Reading an antibody interface with a bacterial transcriptional regulator

The target, a transcriptional regulator from Pseudomonadota (possibly one domain of it): MSLNNVYQKAEETAAYLTVLANAKRIEIVCLLEDSEFSVGALADKVHLSQSALSQHLAKLRSQGLVATRRDGQTIYYRLACPLATRLLTMMQDDEQQLTH

The starting antibody Fv: VH: QVQLVQSGSEVKKPGASVTVSCKASGYTFTSYNMHWVRQAPGQGLEWIGWIDPEDGETNYGQKFEDRVSMTRETSISTAYMELRSLRSDDTAVYYCLTLSFVFSPGFSYWGQGTLVTVSS VL: DIQMTQSPSTLSASVGDRVTITCRASQTVDKFLAWYQQKPGKAPNILIYKASKLQNGVPARFSGGGSGTEFTLTISGLQPDDFATYYCQQTDSRPSTFGQGTKVEIK

Co-folded model of the target and the binder:
């Protein structure tokens, strides 16, 4: 990554982090690290209505954090951004290791 | 430090209604759902439902759907659970709680409980 | 609804014992299983989440295991503070459901 891209990267990073600045969206991303899930399954696990979840998923899609695939009549969501995986691993595992 | 502080104990007659309040502090109230659970004397835990404080959406257990209403007032970080048409088998300690176990470390805090006694 | 069945219902043990409590789900709940400790007159306290993750501040003598439909809570070297009732809870599917509880009593 060159210095010429730092300014555009900062704007992109800020937009990306703004979408992640919500506890429920963080939980959705954590769930999708390991598995794909339907909207219904995600809603159950994060305790949201499907309409509220759909709004969060739309925000995550707008920044490329999640993507979809269709299997019959069911839409599955998956994580689509490797940076999210690295960030969440850092925020979860390092905290626990450092405290012990 | 996270605290959930509930309203005091209540004694009610069958057919009445009760409202239990739960005031949250130490975290952003709209970030986590508020769940309600009850425990009859000498019995286990029974989930009643949740409210999303951000938009006021609710999800109730089928057993309670006809009789329960959950609301919140975000300006004072307080959730409310109303149970209507009380019966003697509604006698229980009612808890408000947060449940978030997807992200580590988990976020789980319980109110102190509110005893609701329904007697004729 | 997913039924959560704990065994045993009551367990008598002495300080220093290793005790194991089992929780079975009527269908898979993957790793979405939590364990709580409750003392009389108090709200439950979280011990374990995601089947095996120890909550911050919980003593290391508590450990959780299993996935899918079969889970265990183990207390290694039982202390006087551990005589309480223990509950499992699935958080995979709504409605979220609890096991019926296991009372750990002093022998």
């Amino acid at each position: 990554m060159s210095l010429n891209n730092v300014y555009q990267k900062a704007e992109e990073t800020a937009a990306y982090l703004t979408v992640l600045a919500n506890a429920k969206r963080i939980e959705i991303v954590c769930l999708l690290e390991d598995s794909e899930f339907s909207v219904g399954a995600l809603a159950d696990k994060v305790h949201l209505s499907q309409s509220a979840l759909s709004q969060h998923l739309a925000k995550l899609r707008s920044q490329g954090l999640v993507a979809t695939r269709r299997d019959g009549q069911t839409i599955y969501y998956r994580l689509a951004c490797p940076l999210a995986t690295r960030l969440l691993t850092m925020m979860q595992d390092d905290e626990q290791q450092l405290t012990h | 430090q996270v605290q959930l502080v509930q309203s005091g104990s209540e004694v009610k007659k069958p057919g009445a209604s009760v409202t239990v309040s739960c005031k949250a502090s130490g975290y952003t109230f709209t970030s986590y759902n508020m769940h309600w659970v009850r425990q009859a004397p000498g019995q286990g835990l029974e989930w009643i439902g949740w409210i999303d404080p951000e938009d006021g959406e609710t999800n109730y257990g089928q057993k309670f759907e006809d009789r329960v209403s959950m609301t919140r007032e975000t300006s004072i970080s307080t959730a409310y659970m109303e149970l209507r048409s009380l019966r003697s088998d509604d006698t229980a300690v009612y808890y408000c709680l947060t449940l978030s176990f997807v992200f580590s470390p988990g976020f789980s805090y319980w109110g102190q409980g509110t005893l609701v006694t329904v007697s004729s | 609804d997913i039924q959560m069945t704990q065994s045993p219902s009551t367990l008598s043990a002495s300080v220093g014992d290793r005790v194991t409590i089992t929780c079975r789900a009527s269908q898979t709940v993957d790793k979405f299983l939590a364990w709580y400790q409750q003392k009389p007159g108090k709200a439950p306290n979280i011990l374990i989440y995601k089947a095996s993750k120890l909550q911050n501040g919980v003593p290391a003598r508590f450990s959780g295991g299993g996935s899918g439909t079969e889970f265990t809570l183990t207390i290694s070297g039982l202390q006087p503070d551990d005589f309480a009732t223990y509950y499992c809870q699935q958080t995979d599917s709504r409605p979220s459901t609890f096991g019926q509880g296991t009372k750990v009593e002093i022998k």

Antibody residues carry the prefix VH or VL and are numbered sequentially along each chain; unprefixed residues belong to the target. The site is largely helical. At the start, CDR-H3 lies against I26, E27, C30, L31, M91 and Q92, while CDR-H1 and CDR-H2 gather around the loop residues H47 to S49. VL meets the charged D34, D44 and K45.

All structures and binding outcomes here are computer predictions, and none is a measurement. Each mutant is built on and compared with the current lead, initially the starting Fv, and its substitutions carry forward only if it takes over that role.

1. Q: What does VL K50E, in CDR-L2, do? A: Computed binding goes down. The lysine has no steady target contact, but the glutamate puts a negative charge near D34, so repulsion is a likely cause. VH E57 also stops packing on S49.

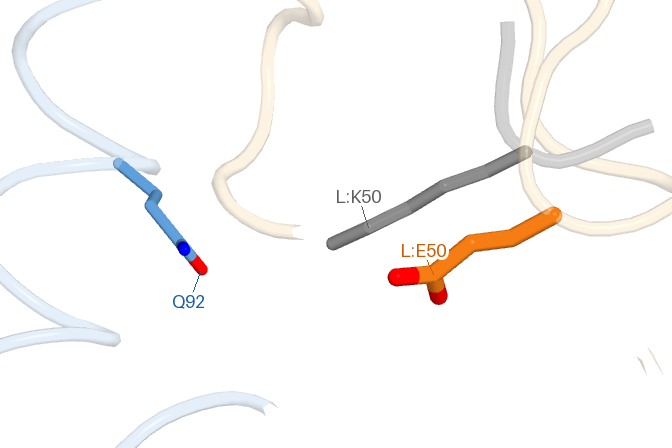
VL K50E near Q92, with the old side chain gray, the new one orange and target residues blue. The close-ups each come from a single predicted structure, whose polar contacts are dashed; the discussion ignores those that don't recur across predictions.

2. Q: How does VH D55N, in CDR-H2, fare? A: It is predicted to be advantageous and becomes the current lead. Both side chains only graze A52, but nearby VH E57 trades packing on S49 for a hydrogen bond to it. Removing a charge from this acidic loop may help it settle.

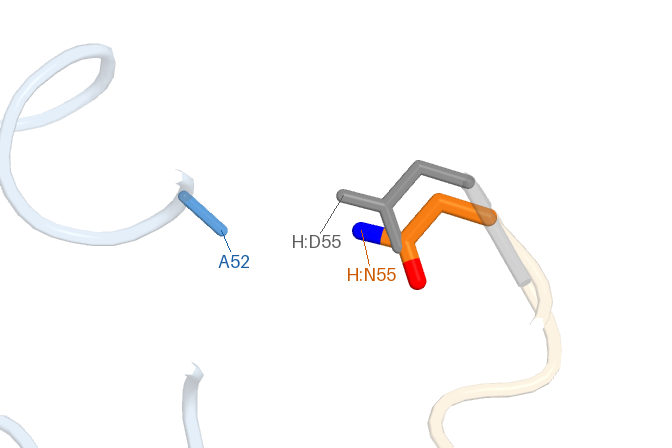
VH D55N beside A52.

3. Q: What follows from VH F103L, in CDR-H3? A: Computed binding falls. Phenylalanine packs on I26, C30, M91 and Q92; leucine keeps the first two and adds E27, apparently too small to span the patch. VH S104 also loses its backbone hydrogen bond and packing with Q92, although VH P105 gains contact with E95.

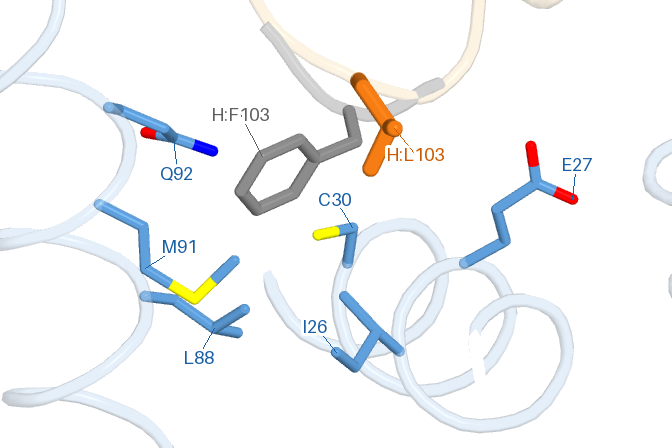
VH F103L among I26, E27, C30, M91 and Q92.

4. Q: What about VL D30E + F32W, both in CDR-L1? A: The pair is predicted to be tolerated, without displacing the current lead. Neither acid at VL 30 makes a steady contact, and tryptophan rests on L31 and K45 just as phenylalanine does.

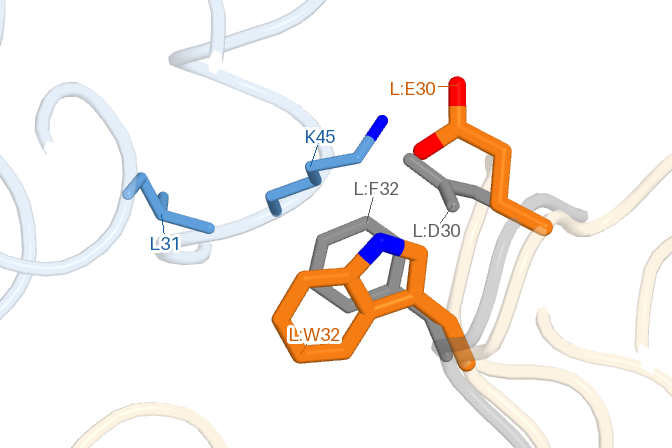
VL D30E + F32W, with L31 and K45.

5. Q: How does VH V102I + F103L, in CDR-H3, compare? A: Computed binding is about level, and the current lead stays. Leucine again misses M91 and Q92, while isoleucine adds C30 and V46 to valine's contacts with E27 and L31. Since VH F103L alone is unfavorable, the extra methyl group seems to compensate here. VH N33 stops packing on H47.

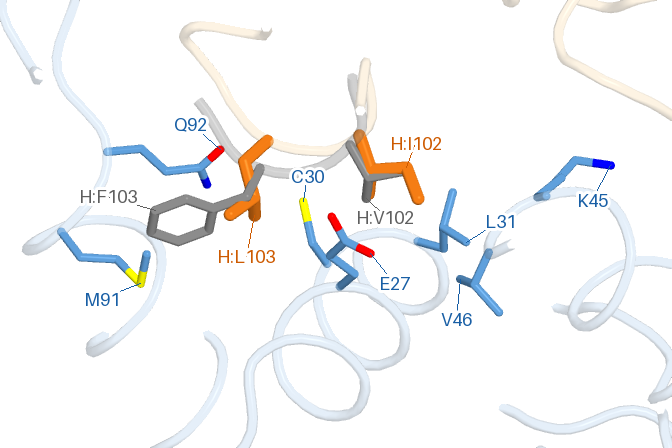
VH V102I + F103L, with E27, C30, L31, V46, M91 and Q92.

6. Q: What happens with VH V102R + VL S93D, in CDR-H3 and CDR-L3? A: This mutant is predicted to be severely damaging. It cannot be placed reliably on the target, so its contacts are unknown. Arginine may be too long and polar for valine's place against E27 and L31, and aspartate may repel D44, which the serine brushes. Either could be responsible.

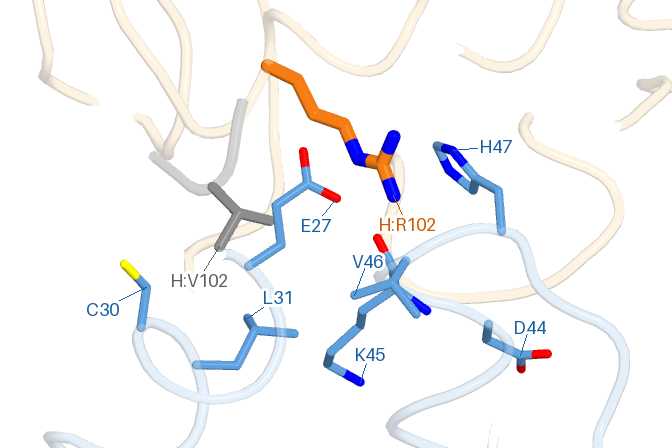
VH V102R laid onto the earlier design's pose, near E27, C30, L31 and V46.

7. Q: What comes of VH E57D + V102I + VL F32W? A: Computed binding goes up, and all three enter the current lead. In CDR-H2, the shorter aspartate keeps the hydrogen bond to S49 and packs on it too. Isoleucine extends the CDR-H3 contact to V46, while tryptophan in CDR-L1 keeps L31 but leaves K45. VH N33 gains a hydrogen bond to K24 and loses packing on H47. A closer fit is plausible, but no single substitution can be credited.

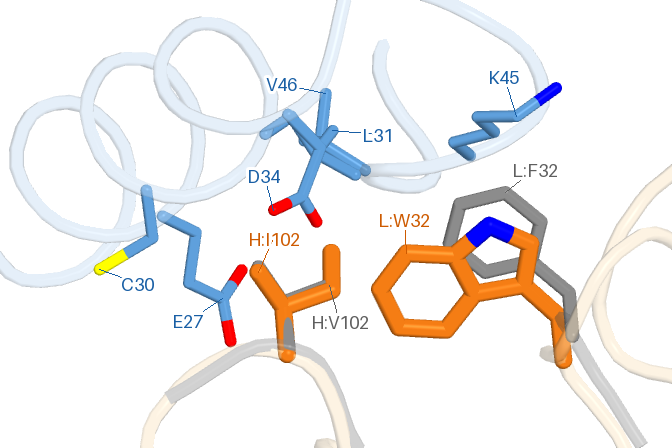
VH V102I + VL F32W, with E27, L31, K45 and V46.

8. Q: What does VH S104G, in CDR-H3, do? A: Computed binding drops sharply. Serine's backbone hydrogen bonds to Q92, whereas glycine has no steady contact, and VH F103 slips off M91. Glycine has the same backbone bonding groups, so its flexibility may be loosening the loop.

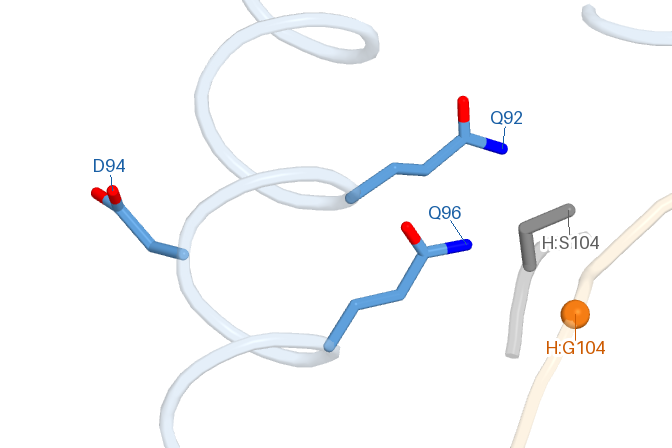
VH S104G near Q92, D94 and Q96.

9. Q: How does VH L99M + VL S96V, in CDR-H3 and CDR-L3, fare? A: The pair is predicted to be advantageous and joins the current lead. VH 99 gives up a faint contact with H47, VL 96 acquires one, and the hydrogen bond from VH N33 to K24 disappears. These contacts do not explain the gain.

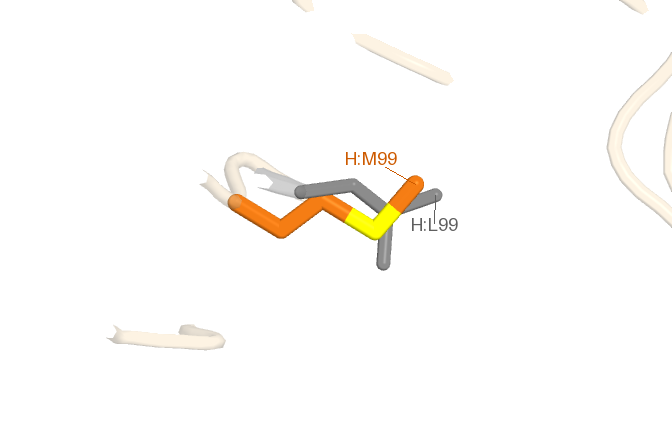
VH L99M, with no target residue close enough to be drawn.

10. Q: What follows from VH N33T, in CDR-H1? A: Computed binding hardly moves, so the current lead stands. Threonine preserves asparagine's hydrogen bond to the H47 backbone and adds packing there, while VH H35 gains a hydrogen bond to H47. Either small polar side chain seems to serve.

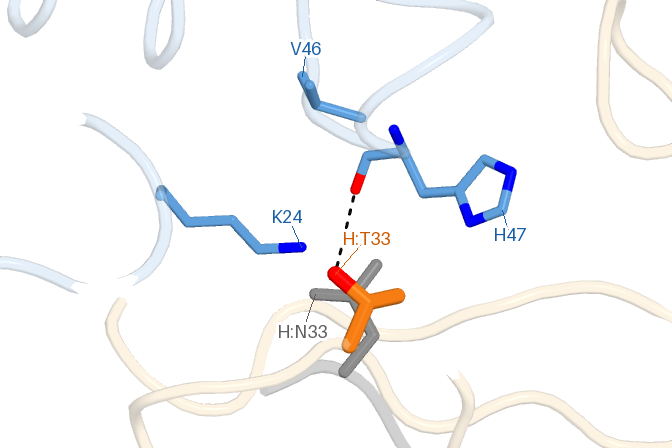
VH N33T, with K24, V46 and H47.

11. Q: What about VH T30R + F103Y + VL R94K? A: Together they are predicted to be tolerated, but are not kept. VH 30, in CDR-H1, has no steady contact either way. Tyrosine retains the CDR-H3 packing on I26 and Q92, though not M91. In CDR-L3, lysine preserves the salt bridge to D44 and packs on it, but lacks arginine's hydrogen bond to the L48 backbone. VH N33 regains its bond to K24. Conserving the ring and the charge probably limits the disturbance.

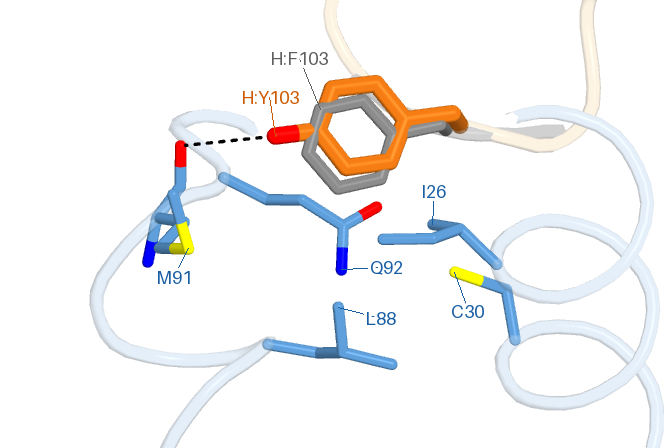
VH F103Y among I26, C30, M91 and Q92.

12. Q: How does VH N33W + E54Q + S104H, one substitution per VH CDR, compare? A: Computed binding goes down steeply. The antibody shifts on the target: tryptophan packs on D44 and H47 and hydrogen bonds to H47, while VH H35 and VH W50 lose their packing there. VH Y32 leaves A23 for E27 and H47. Glutamine loses glutamate's faint contacts with N22 and H56, and histidine loses serine's backbone bonds to Q92 and D93. Bulk at VH 33 or VH 104 may force the move, but the causes cannot be separated.

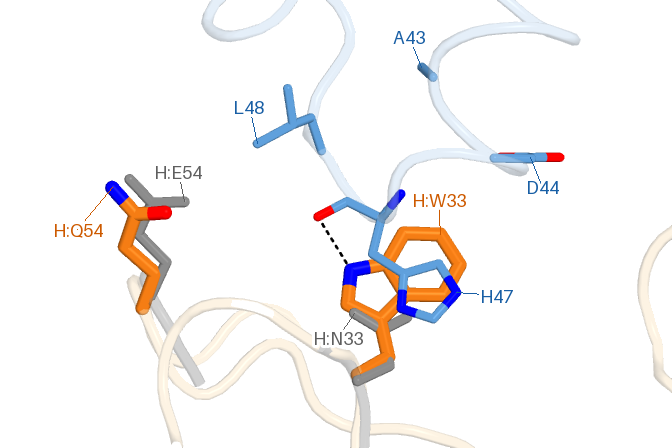
VH N33W + E54Q near D44, H47 and L48, with the old binder laid onto the new pose.

13. Q: What happens with VH F103L on the present background? A: It is predicted to be strongly damaging. Leucine packs on I26 and C30 but gives up M91 and Q92, and VH Y32 loses A23. VH I102 is already present, so its apparent compensation in mutant 5 does not hold in every setting.

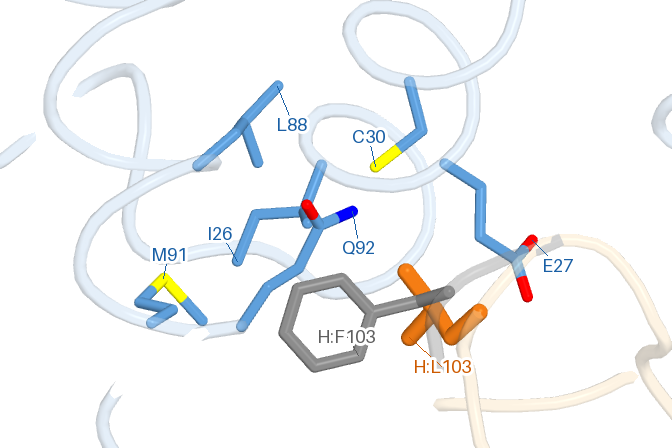
VH F103L, with I26, C30, M91 and Q92.

14. Q: What comes of VH P105K, in CDR-H3? A: Computed binding is essentially unchanged, and the current lead remains. Lysine packs on D93 as proline does and adds a salt bridge to E95. VL K53 pairs with D94, and VH S104 gains a hydrogen bond to the D93 backbone. The cost of desolvating charges, or of losing proline's rigidity, may cancel these additions.

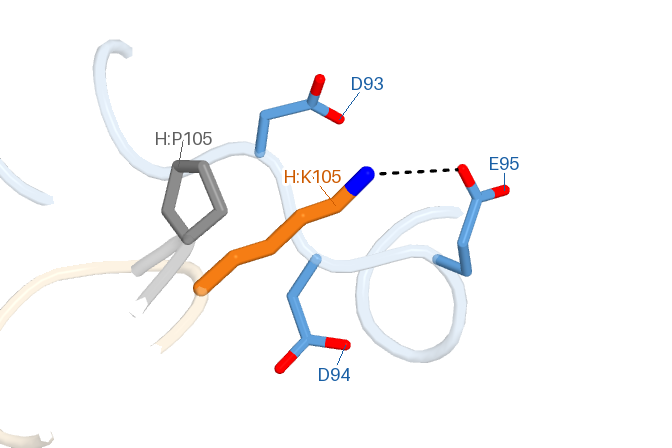
VH P105K beside D93, D94 and E95.

15. Q: What does VH Y32R, in CDR-H1, do? A: Computed binding falls a long way. Tyrosine packs on A23, whereas arginine finds no steady partner, even with E27 nearby. VH I102 also loses V46, although VL W32 and VL D92 gain contacts with K45. The small nonpolar A23 probably suits a flat ring better than a flexible charged chain.

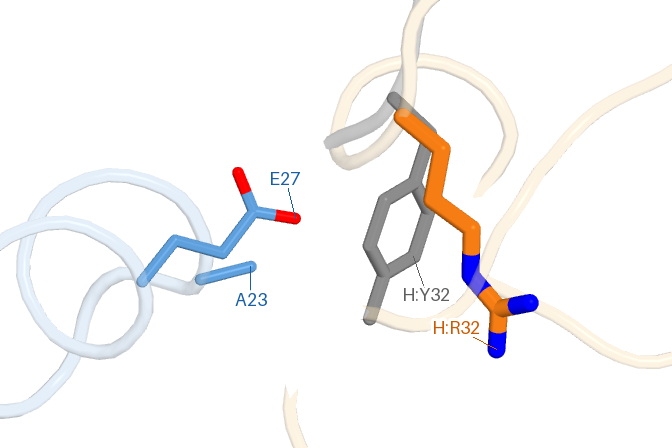
VH Y32R near A23 and E27.

16. Q: How does VH I102Q + VL D92L, in CDR-H3 and CDR-L3, fare? A: The pair is predicted to be very damaging. Glutamine keeps E27 and L31 but loses V46, bringing a polar amide to a largely nonpolar spot. Leucine only skims K45, where aspartate forms a salt bridge. Both losses may contribute.

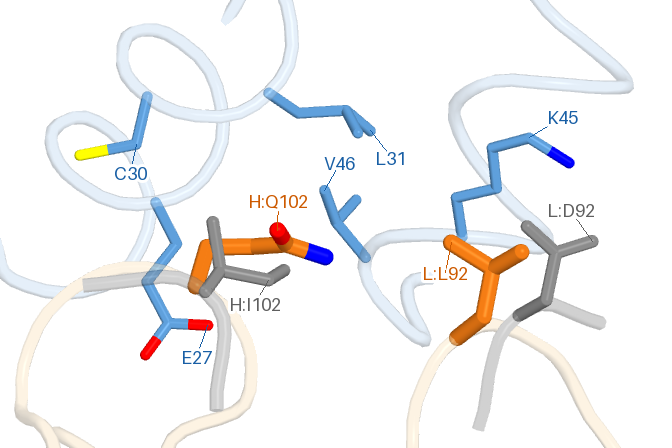
VH I102Q + VL D92L, with E27, L31, K45 and V46.

17. Q: What follows from VH H35N + VL K53Y? A: Computed binding goes down markedly. Histidine, in CDR-H1, packs on H47, while the smaller asparagine makes no steady contact. In CDR-L2, tyrosine reaches L98 where lysine has no stable partner. Lost packing on H47 is a plausible cause, but neither substitution is tested alone.

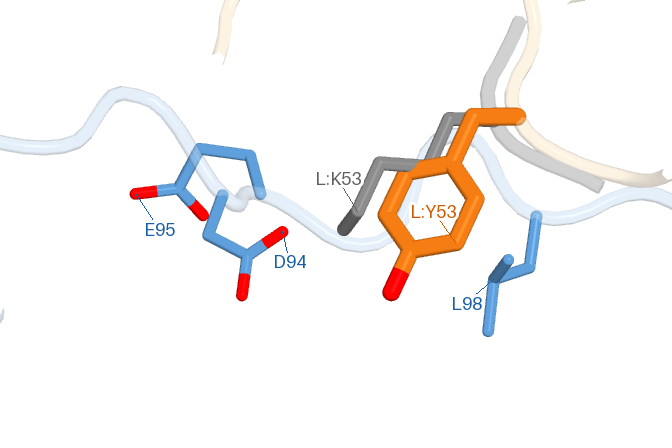
VL K53Y near D94, E95 and L98.

The best design overall is mutant 9, carrying VH D55N + E57D + L99M + V102I and VL F32W + S96V. Its interface is modelled with confidence, and its computed binding is far above that of the starting Fv.

Its sequence: VH: QVQLVQSGSEVKKPGASVTVSCKASGYTFTSYNMHWVRQAPGQGLEWIGWIDPENGDTNYGQKFEDRVSMTRETSISTAYMELRSLRSDDTAVYYCLTMSFIFSPGFSYWGQGTLVTVSS VL: DIQMTQSPSTLSASVGDRVTITCRASQTVDKWLAWYQQKPGKAPNILIYKASKLQNGVPARFSGGGSGTEFTLTISGLQPDDFATYYCQQTDSRPVTFGQGTKVEIK

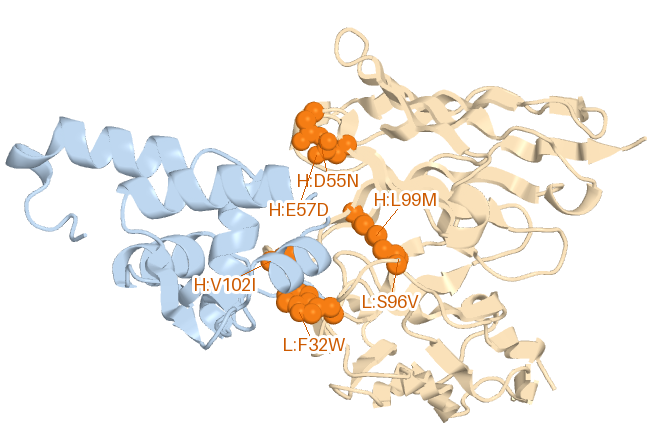
The final complex, with the target pale blue, the binder pale orange and side chains that differ from the start as orange spheres.

What does this target want from a binder? In CDR-H3, the predictions favor a branched nonpolar residue at VH 102 against L31 and V46, an aromatic ring at VH 103 spanning I26 to Q92, and serine at VH 104, whose backbone bonds to Q92 and D93. Around H47, they favor a small polar residue at VH 33, with the rings of VH H35 and VH W50 alongside. VH Y32 covers A23, VH D57 hydrogen bonds to S49, and neutral asparagine is preferred to aspartate at VH 55. On VL, the favored design offers an aromatic residue at VL 32 for L31 and complementary charges: VL K31 for D34, VL D92 for K45, and arginine or lysine at VL 94 for D44.

Single substitutions argue against glutamate at VL 50, arginine at VH 32, leucine at VH 103 and glycine at VH 104. Combined mutants suggest, less firmly, avoiding polar residues at VH 102, bulk at VH 33 or VH 104, and the loss of VH H35 or VL D92. Extra salt bridges to D94 and E95 bring no predicted gain.